The starting design is a nanobody with no well-defined position on its target, a DUF2147 domain-containing protein from Alphaproteobacteria. All structures and binding effects described here, however plausible, are computed predictions rather than measurements.

Target sequence: MKPCSLPIAAASLLALCWPAAASAEPYYGLWRNPKDSVRVRTHPCGARLCGTVEWANDKAKADAREGGTENLVGTELFRDFRPGKNDIWRGKVFVPDMNKTFSGTLTVTDGGGTLRARGCLFAGVGCKSQYWTRIDEAAPR

Starting nanobody: QLQLVESGGGLVQAGGSMRLSCAASRNLDFPWVGWHRQAPGKQRELVAKIMFRFTNYADSVKGRFTISRDNTKNTVYLQMNSLKVEDTAVYYCAARVWAFSDDYWGQGTQVTVSS

The two are predicted to dock like this:
Amino acid sequence: MKPCSLPIAAASLLALCWPAAASAEPYYGLWRNPKDSVRVRTHPCGARLCGTVEWANDKAKADAREGGTENLVGTELFRDFRPGKNDIWRGKVFVPDMNKTFSGTLTVTDGGGTLRARGCLFAGVGCKSQYWTRIDEAAPR
Amino acid sequence: QLQLVESGGGLVQAGGSMRLSCAASRNLDFPWVGWHRQAPGKQRELVAKIMFRFTNYADSVKGRFTISRDNTKNTVYLQMNSLKVEDTAVYYCAARVWAFSDDYWGQGTQVTVSS
Repeated sequence: MKPCSLPIAAASLLALCWPAAASAEPYYGLWRNPKDSVRVRTHPCGARLCGTVEWANDKAKADAREGGTENLVGTELFRDFRPGKNDIWRGKVFVPDMNKTFSGTLTVTDGGGTLRARGCLFAGVGCKSQYWTRIDEAAPR
Repeated sequence: QLQLVESGGGLVQAGGSMRLSCAASRNLDFPWVGWHRQAPGKQRELVAKIMFRFTNYADSVKGRFTISRDNTKNTVYLQMNSLKVEDTAVYYCAARVWAFSDDYWGQGTQVTVSS
């Protein structure tokens, strides 16, 4: 059995045992879609990466309702993403306004500022990308 | 700029058939294209949508209406069979390039089903 390894102490460990957890760190944050009609928070979900709607405008909510999603805020759009080849994360993308789940990829580009969400119907066919922009949370007002 | 043009509407007797067409001004590299309708005094409702090869229909038209597309002509079709008076409405073609993007709408085409 291994406690958090080497210098264990829980408080030190929070400072020392966590420095390498940043492997998924560029993927965490709050992101807006191109129209800024939906904002998704990417977060851990077990050993995976997920993304949950934190805010949406009225049109996005109405579009989601037409697709069968009554409560868009709180809905998980990015589901169970795990790291794949070439730093591309793979998982599923739920698109509420189309009532469809696609196989998808996430890639962070532009120094951490852009999240490329790519959805495909099957095996790389029927693919579309959407580029989400990071919302800076470091300077609250 | 994407433009959508509907055609094929008109007058038809109940029980008859009609095909609507929606021509796009450029290749839609498609998430979805749909048909909506609005009867006088009613809210606009989704009738049918197609994304790639997947289709979805309102319950009121299942089994009677078929949506299809021809990507070589950038055109989406709505085949309407066994028409009923309650199918009378202005029919609109709509497209969305990706999730939660702007909707693009045609001008509408009138379908009138007489008894």

Residues are numbered sequentially along each chain, not by an antibody scheme. Every mutation is in the binder, and each variant is built from and compared with the working design, the best one so far.

## Variant 1: positions 53 and 100

For binding to the target, Arg53→Lys + Phe100→Tyr is predicted to be harmful. The mutations keep a positive charge in CDR2 and add a hydroxyl to a CDR3 ring. Neither design can be placed reliably, so contacts cannot explain the loss. The starting design stays.

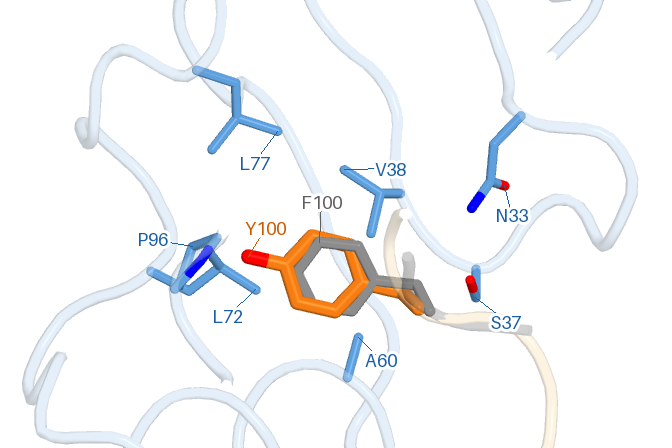
Phe100→Tyr, with the old side chain gray, the new one orange, and target residues including Val38, Leu77 and Pro96 blue. Only one of the repeated predictions is pictured each time, with dashes for its possible hydrogen bonds; the text goes by what most predictions agree on, which may be fewer bonds.

## Variant 2: positions 52 and 96

Set against the working design, the Phe52→Leu + Arg96→His variant is predicted to bind more weakly. It gives up an aromatic ring in CDR2 and a dependable positive charge in CDR3, but with placement still uncertain, the cause is unknown. Neither mutation is kept.

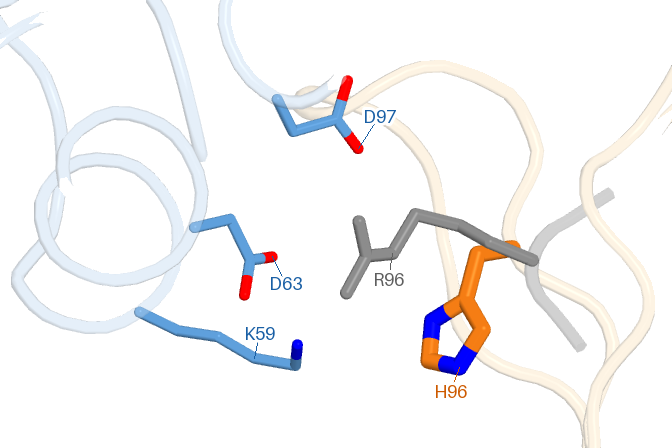
Arg96→His with target Lys59, Asp63 and Asp97.

## Variant 3: positions 51, 56 and 99

Binding is modelled for Met51→Leu + Asn56→Lys + Ala99→Ser, and the combination helps. The nanobody now settles into a definite position. Its Leu51 rests against target Met98, Lys56 hydrogen-bonds to the backbone of target Glu66, and Ser99 hydrogen-bonds to target Asp97. Any of these could contribute, and all three mutations enter the working design.

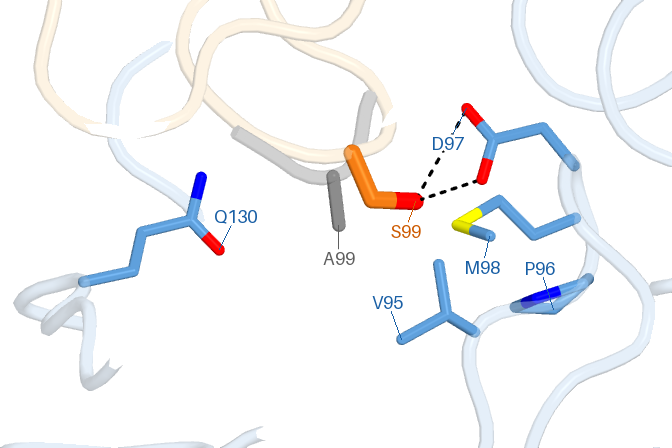
Ala99→Ser with target Val95, Pro96, Asp97, Met98 and Gln130.

## Variant 4: position 98

With Trp98→Gly in place, predicted binding falls sharply. The tryptophan lies against target Lys128 and Gln130, and without it the nanobody no longer docks convincingly. Glycine removes a broad ring surface and loosens the backbone, so CDR3 probably loses an anchor. Tryptophan stays.

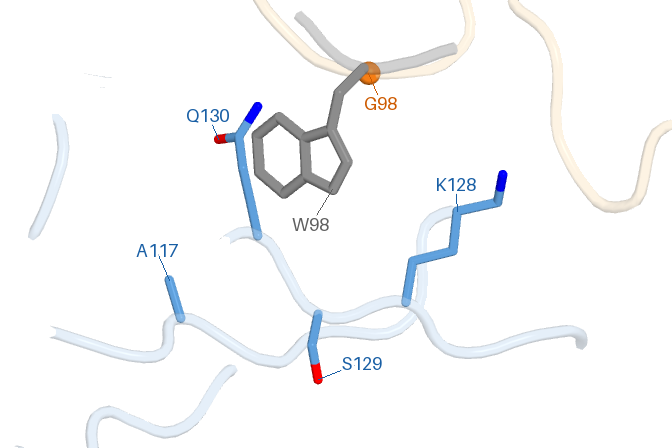
Trp98→Gly with target Ala117, Lys128, Ser129 and Gln130.

## Variant 5: positions 56 and 99

With Lys56→Leu + Ser99→Thr, the binder is expected to bind more tightly. Its Thr99 keeps the hydrogen bond to target Asp97, adds a backbone hydrogen bond to target Gln130, and meets target Val95, plausibly through its extra methyl group. Binder Leu56 gives up lysine's hydrogen bond and only grazes the target, while binder Lys49 gains a bond to the backbone of target Asp97. Both mutations carry forward, their shares unresolved.

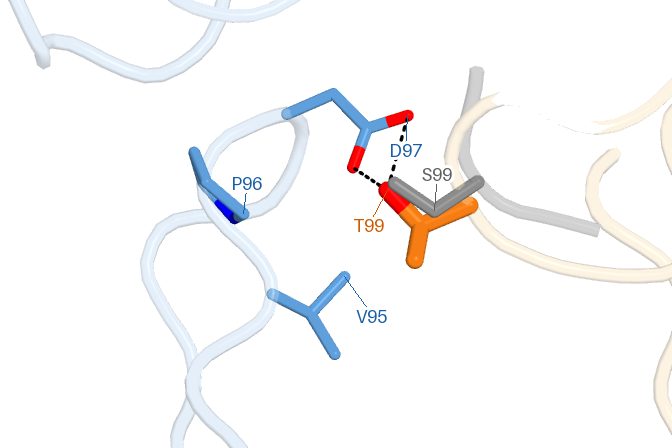
Ser99→Thr with target Val95, Pro96 and Asp97.

## Variant 6: positions 56 and 99 again

The Leu56→Lys + Thr99→Pro variant is one to drop, with worse predicted binding. The lysine sits against target Gly67. Proline still reaches target Val95 but, lacking both a hydroxyl and a backbone NH, makes neither of threonine's hydrogen bonds. That is a likely cost, though the lysine may add to it.

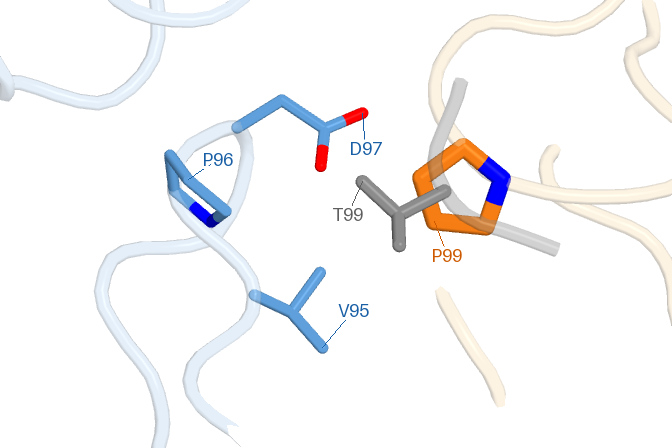
Thr99→Pro with target Val95, Pro96 and Asp97.

## Variant 7: positions 29 and 32

For predicted binding, Asp29→Ser + Trp32→Ile is beneficial. In CDR1, isoleucine takes over tryptophan's contact with target Met98. Serine loses aspartate's backbone hydrogen bond to target Lys128 and just brushes target Leu121. Binder Leu56 now also reaches target Met98, so packing around that methionine may improve. Both mutations are adopted.

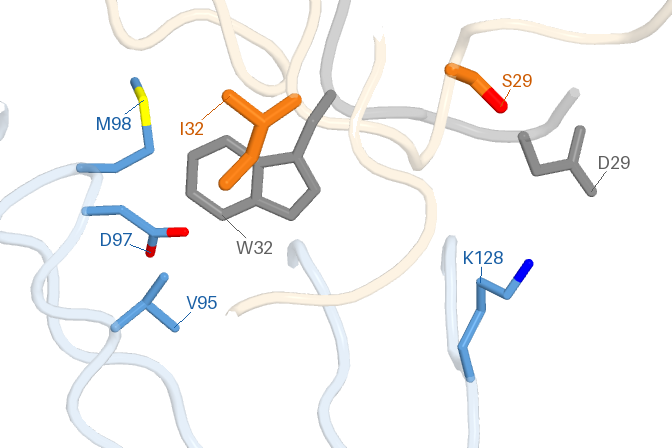
Trp32→Ile + Asp29→Ser with target Val95, Asp97, Met98 and Lys128.

## Variant 8: positions 30, 98 and 99

Compared with the working design, Phe30→Thr + Trp98→Gly + Thr99→Ser is predicted to bind far more weakly. The replaced residues cover target Val95, Leu121, Gly126, Lys128 and Gln130, and the variant finds no reliable placement. Losing the tryptophan was very damaging alone, so this says little about the other two mutations. All three are discarded.

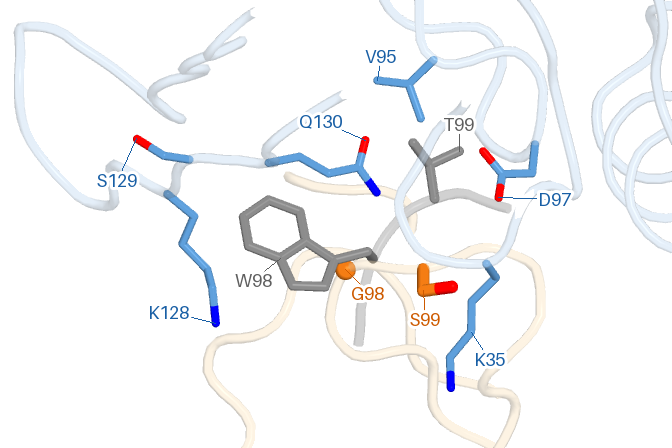
Trp98→Gly + Thr99→Ser, overlaid on the earlier design's pose, with target residues including Val95, Asp97, Lys128 and Gln130.

## Variant 9: positions 49 and 51

Binding is computed for Lys49→Leu + Leu51→Phe, and the pair hurts it badly. Binder Lys49 forms a salt bridge with target Glu66 and a hydrogen bond to the backbone of target Asp97, neither of which a leucine side chain can supply. Binder Leu51 fits against target Met98 and Phe102, where a ring may be too bulky. Either mutation could explain why the docking becomes uncertain, and neither is kept.

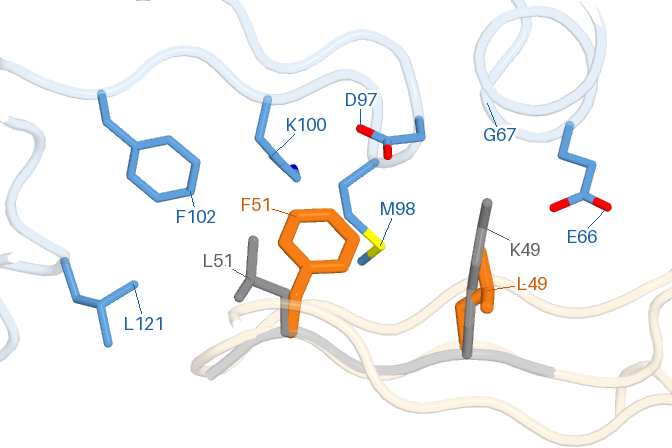
Lys49→Leu + Leu51→Phe, overlaid on the earlier design's pose, with target residues including Glu66, Asp97, Met98 and Phe102.

## Variant 10: position 97

With Val97→Asp in place, predicted binding rises. Both the old and new CDR3 side chains only skim target Lys128, but a negative charge plausibly suits that neighbor even at a distance. In the framework, binder His36 also gains a hydrogen bond to target Glu66. The aspartate joins the working design.

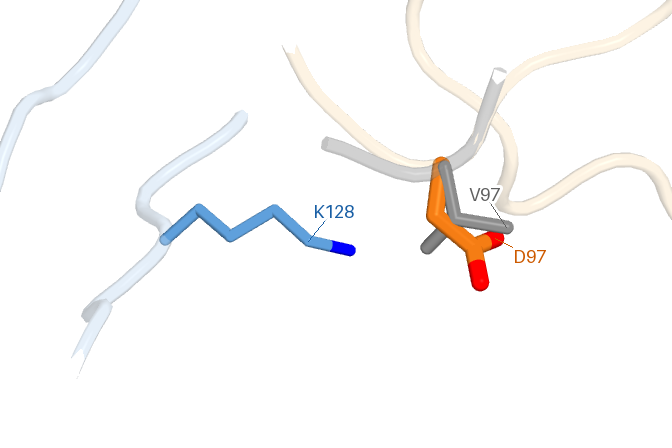
Val97→Asp with target Lys128.

## Variant 11: positions 30 and 96

With Phe30→Thr + Arg96→Lys, tighter binding is expected. In the working design, Phe30 no longer holds a steady contact, whereas threonine nestles against target Leu121, Gly126 and Lys128 and hydrogen-bonds to that lysine. Binder Lys96 keeps arginine's salt bridges to target Asp63 and Asp97, and remains near the like-charged target Lys59.

Elsewhere, the binder's own Asp97 gains a salt bridge to target Lys128, although binder Arg26 brings a positive charge close to that lysine and CDR3 loses backbone hydrogen bonds to target Ser37 and Lys59. The gains appear to outweigh the costs, and the two mutations carry forward together.

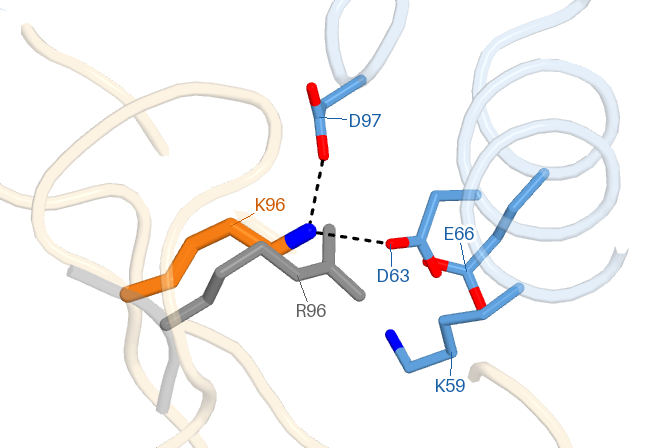
Arg96→Lys with target Lys59, Asp63, Glu66 and Asp97.

## Variant 12: position 54

The Phe54→Val variant is dropped, with much worse predicted binding. The CDR2 ring lies against target Lys100 and Phe102. Valine touches both, and target Met98 too, but probably cannot match the ring's broad, flat surface. Binder Thr30 also loses its packing against target Leu121 and Lys128, suggesting a wider shift.

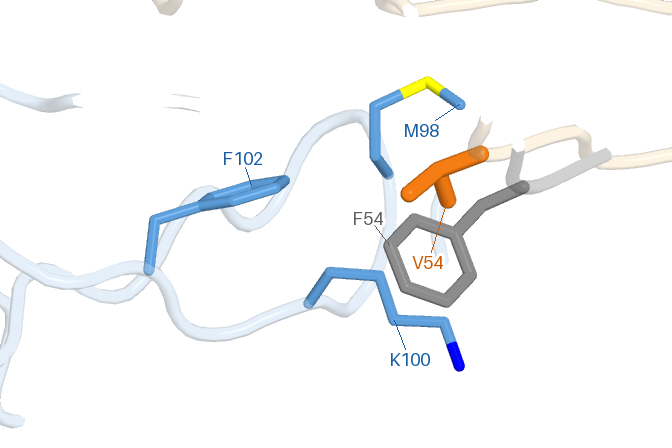
Phe54→Val with target Met98, Lys100 and Phe102.

## Variant 13: positions 54 and 56

For binding to the target, Phe54→Val + Leu56→Lys is predicted to be very harmful. Lysine trades leucine's contact with target Met98 for a hydrogen bond to the backbone of target Gly67, and binder Asp97 loses its salt bridge. The valine alone could account for a large loss, and the lysine does not rescue it. The working design stands.

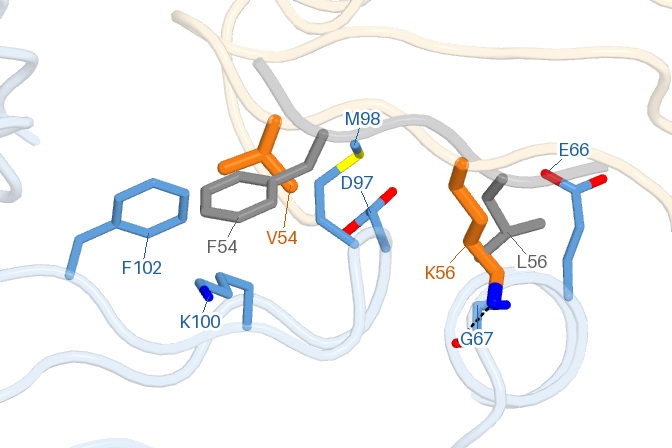
Leu56→Lys + Phe54→Val with target residues including Gly67, Met98, Lys100 and Phe102.

## Variant 14: positions 28 and 56

Next to the working design, Leu28→Ile + Leu56→Lys has weaker computed binding. Binder residue 28 makes no lasting target contact in either form. Suspicion therefore falls on the lysine, which keeps target Gly67 as a neighbor but loses leucine's hydrophobic contact with target Met98. An indirect effect within CDR1 remains possible, and neither mutation is retained.

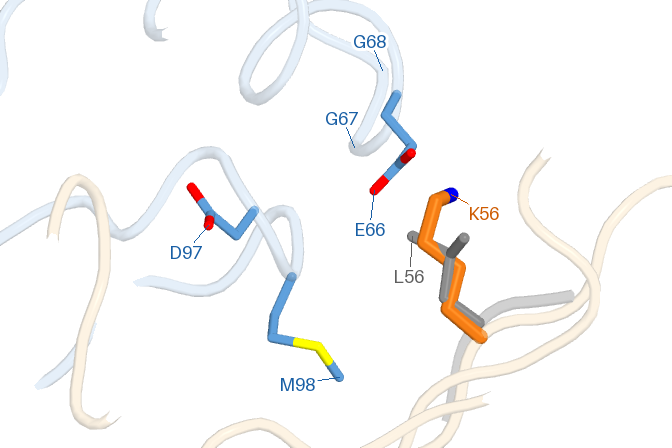
Leu56→Lys with target residues including Glu66, Gly67 and Met98.

## Variant 15: another pairing at 56 and 99

Binding is modelled for Leu56→Lys + Thr99→Ser, and it suffers. Serine preserves threonine's hydrogen bonds but not its packing against target Val95. Lysine again misses target Met98, and binder Trp98 loses contact with target Gln130. The pair is rejected, and the result suggests that nonpolar packing matters here even when the hydrogen bonds survive.

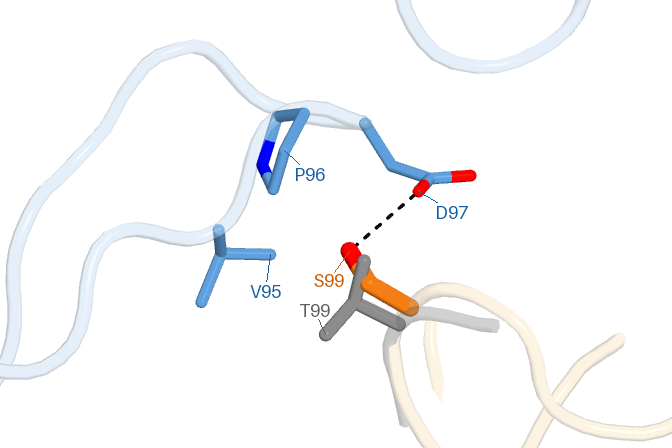
Thr99→Ser with target Val95, Pro96 and Asp97.

## Variant 16: position 53

With Arg53→Thr in place, predicted binding falls. The arginine has no consistent partner on the target, and threonine only grazes target Leu121, so direct contacts do not explain this. The effect may be indirect, since binder Leu56 loses contact with target Gly67, and binder Trp98 with target Leu121. Arginine stays.

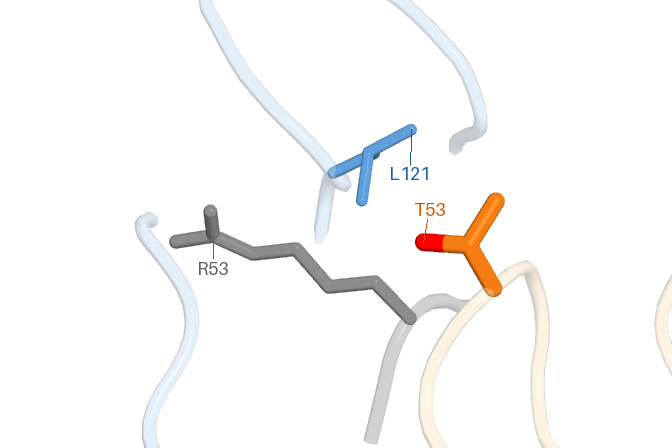
Arg53→Thr with target Leu121.

## Variant 17: positions 53 and 98

With Arg53→Thr + Trp98→Gly, the binder is expected to bind far less tightly. Its Trp98 by now lies among target Val95, Phe102, Leu121, Lys128 and Gln130, whereas glycine scarcely reaches the last two. The new threonine finds no steady partner. Binder Phe52 and Phe54 pick up contacts, apparently too little to replace the tryptophan. Each mutation has already lost on its own, and both are left out.

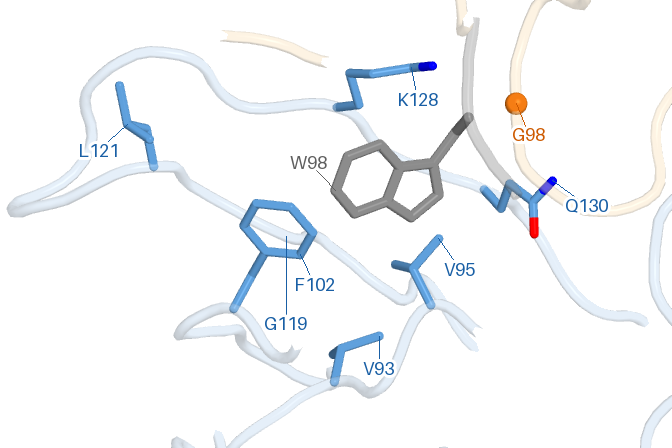
Trp98→Gly with target residues including Val95, Phe102, Leu121, Lys128 and Gln130.

## Variant 18: position 99

The Thr99→Tyr variant is set aside, with far worse predicted binding. Tyrosine lies against target Val95 and Pro96 but loses the hydrogen bonds to target Asp97 and Gln130. Its hydroxyl probably sits too far from the backbone to stand in for threonine's. Binder Thr30 also loses contact with target Leu121 and Gly126.

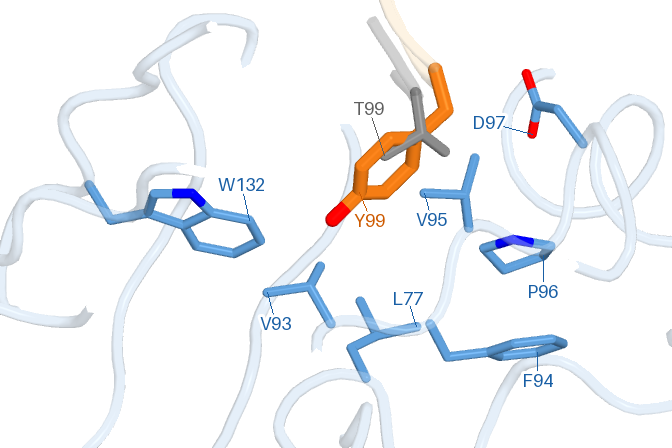
Thr99→Tyr with target residues including Val95, Pro96, Asp97 and Trp132.

## What this target wants

The best design overall is variant 11, predicted to bind far better than the start. It carries Asp29→Ser + Phe30→Thr + Trp32→Ile + Met51→Leu + Asn56→Leu + Arg96→Lys + Val97→Asp + Ala99→Thr.

Final sequence: QLQLVESGGGLVQAGGSMRLSCAASRNLSTPIVGWHRQAPGKQRELVAKILFRFTLYADSVKGRFTISRDNTKNTVYLQMNSLKVEDTAVYYCAAKDWTFSDDYWGQGTQVTVSS

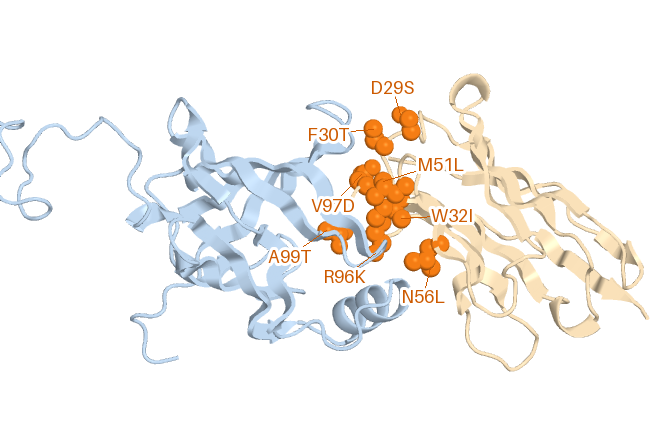
The final complex, with the target pale blue, the binder pale orange, and side chains that differ from the start as orange spheres.

The predictions favor a binder that covers the target's hydrophobic patch of Val95, Met98, Phe102 and Leu121. Single mutations support large aromatic side chains at binder positions 54 and 98. The binder's Leu51, Phe52 and Leu56 extend that cover, while its Phe100 occupies a second patch formed by target Val38, Ala60, Leu72, Leu77 and Pro96. At binder position 99, threonine is favored, apparently because it combines compact packing with a hydrogen bond to target Asp97. Binder Thr30 plays a similar double role at target Lys128, though its benefit is never isolated.

Around this core, the predictions favor complementary charges. Binder Lys49 pairs with target Glu66, and binder Lys96 with target Asp63 and Asp97. The binder's Asp97, Asp102 and Asp103 pair with target Lys128, Lys35 and Lys59, respectively.

In the binder, the predictions argue against shrinking Phe54 or Trp98, putting tyrosine at 99, or swapping Arg53 for threonine merely because it looks idle. On the weaker evidence of combined mutations, they also disfavor removing the charge at 49, enlarging Leu51, exchanging Leu56 for lysine, and replacing Thr99 with proline or serine.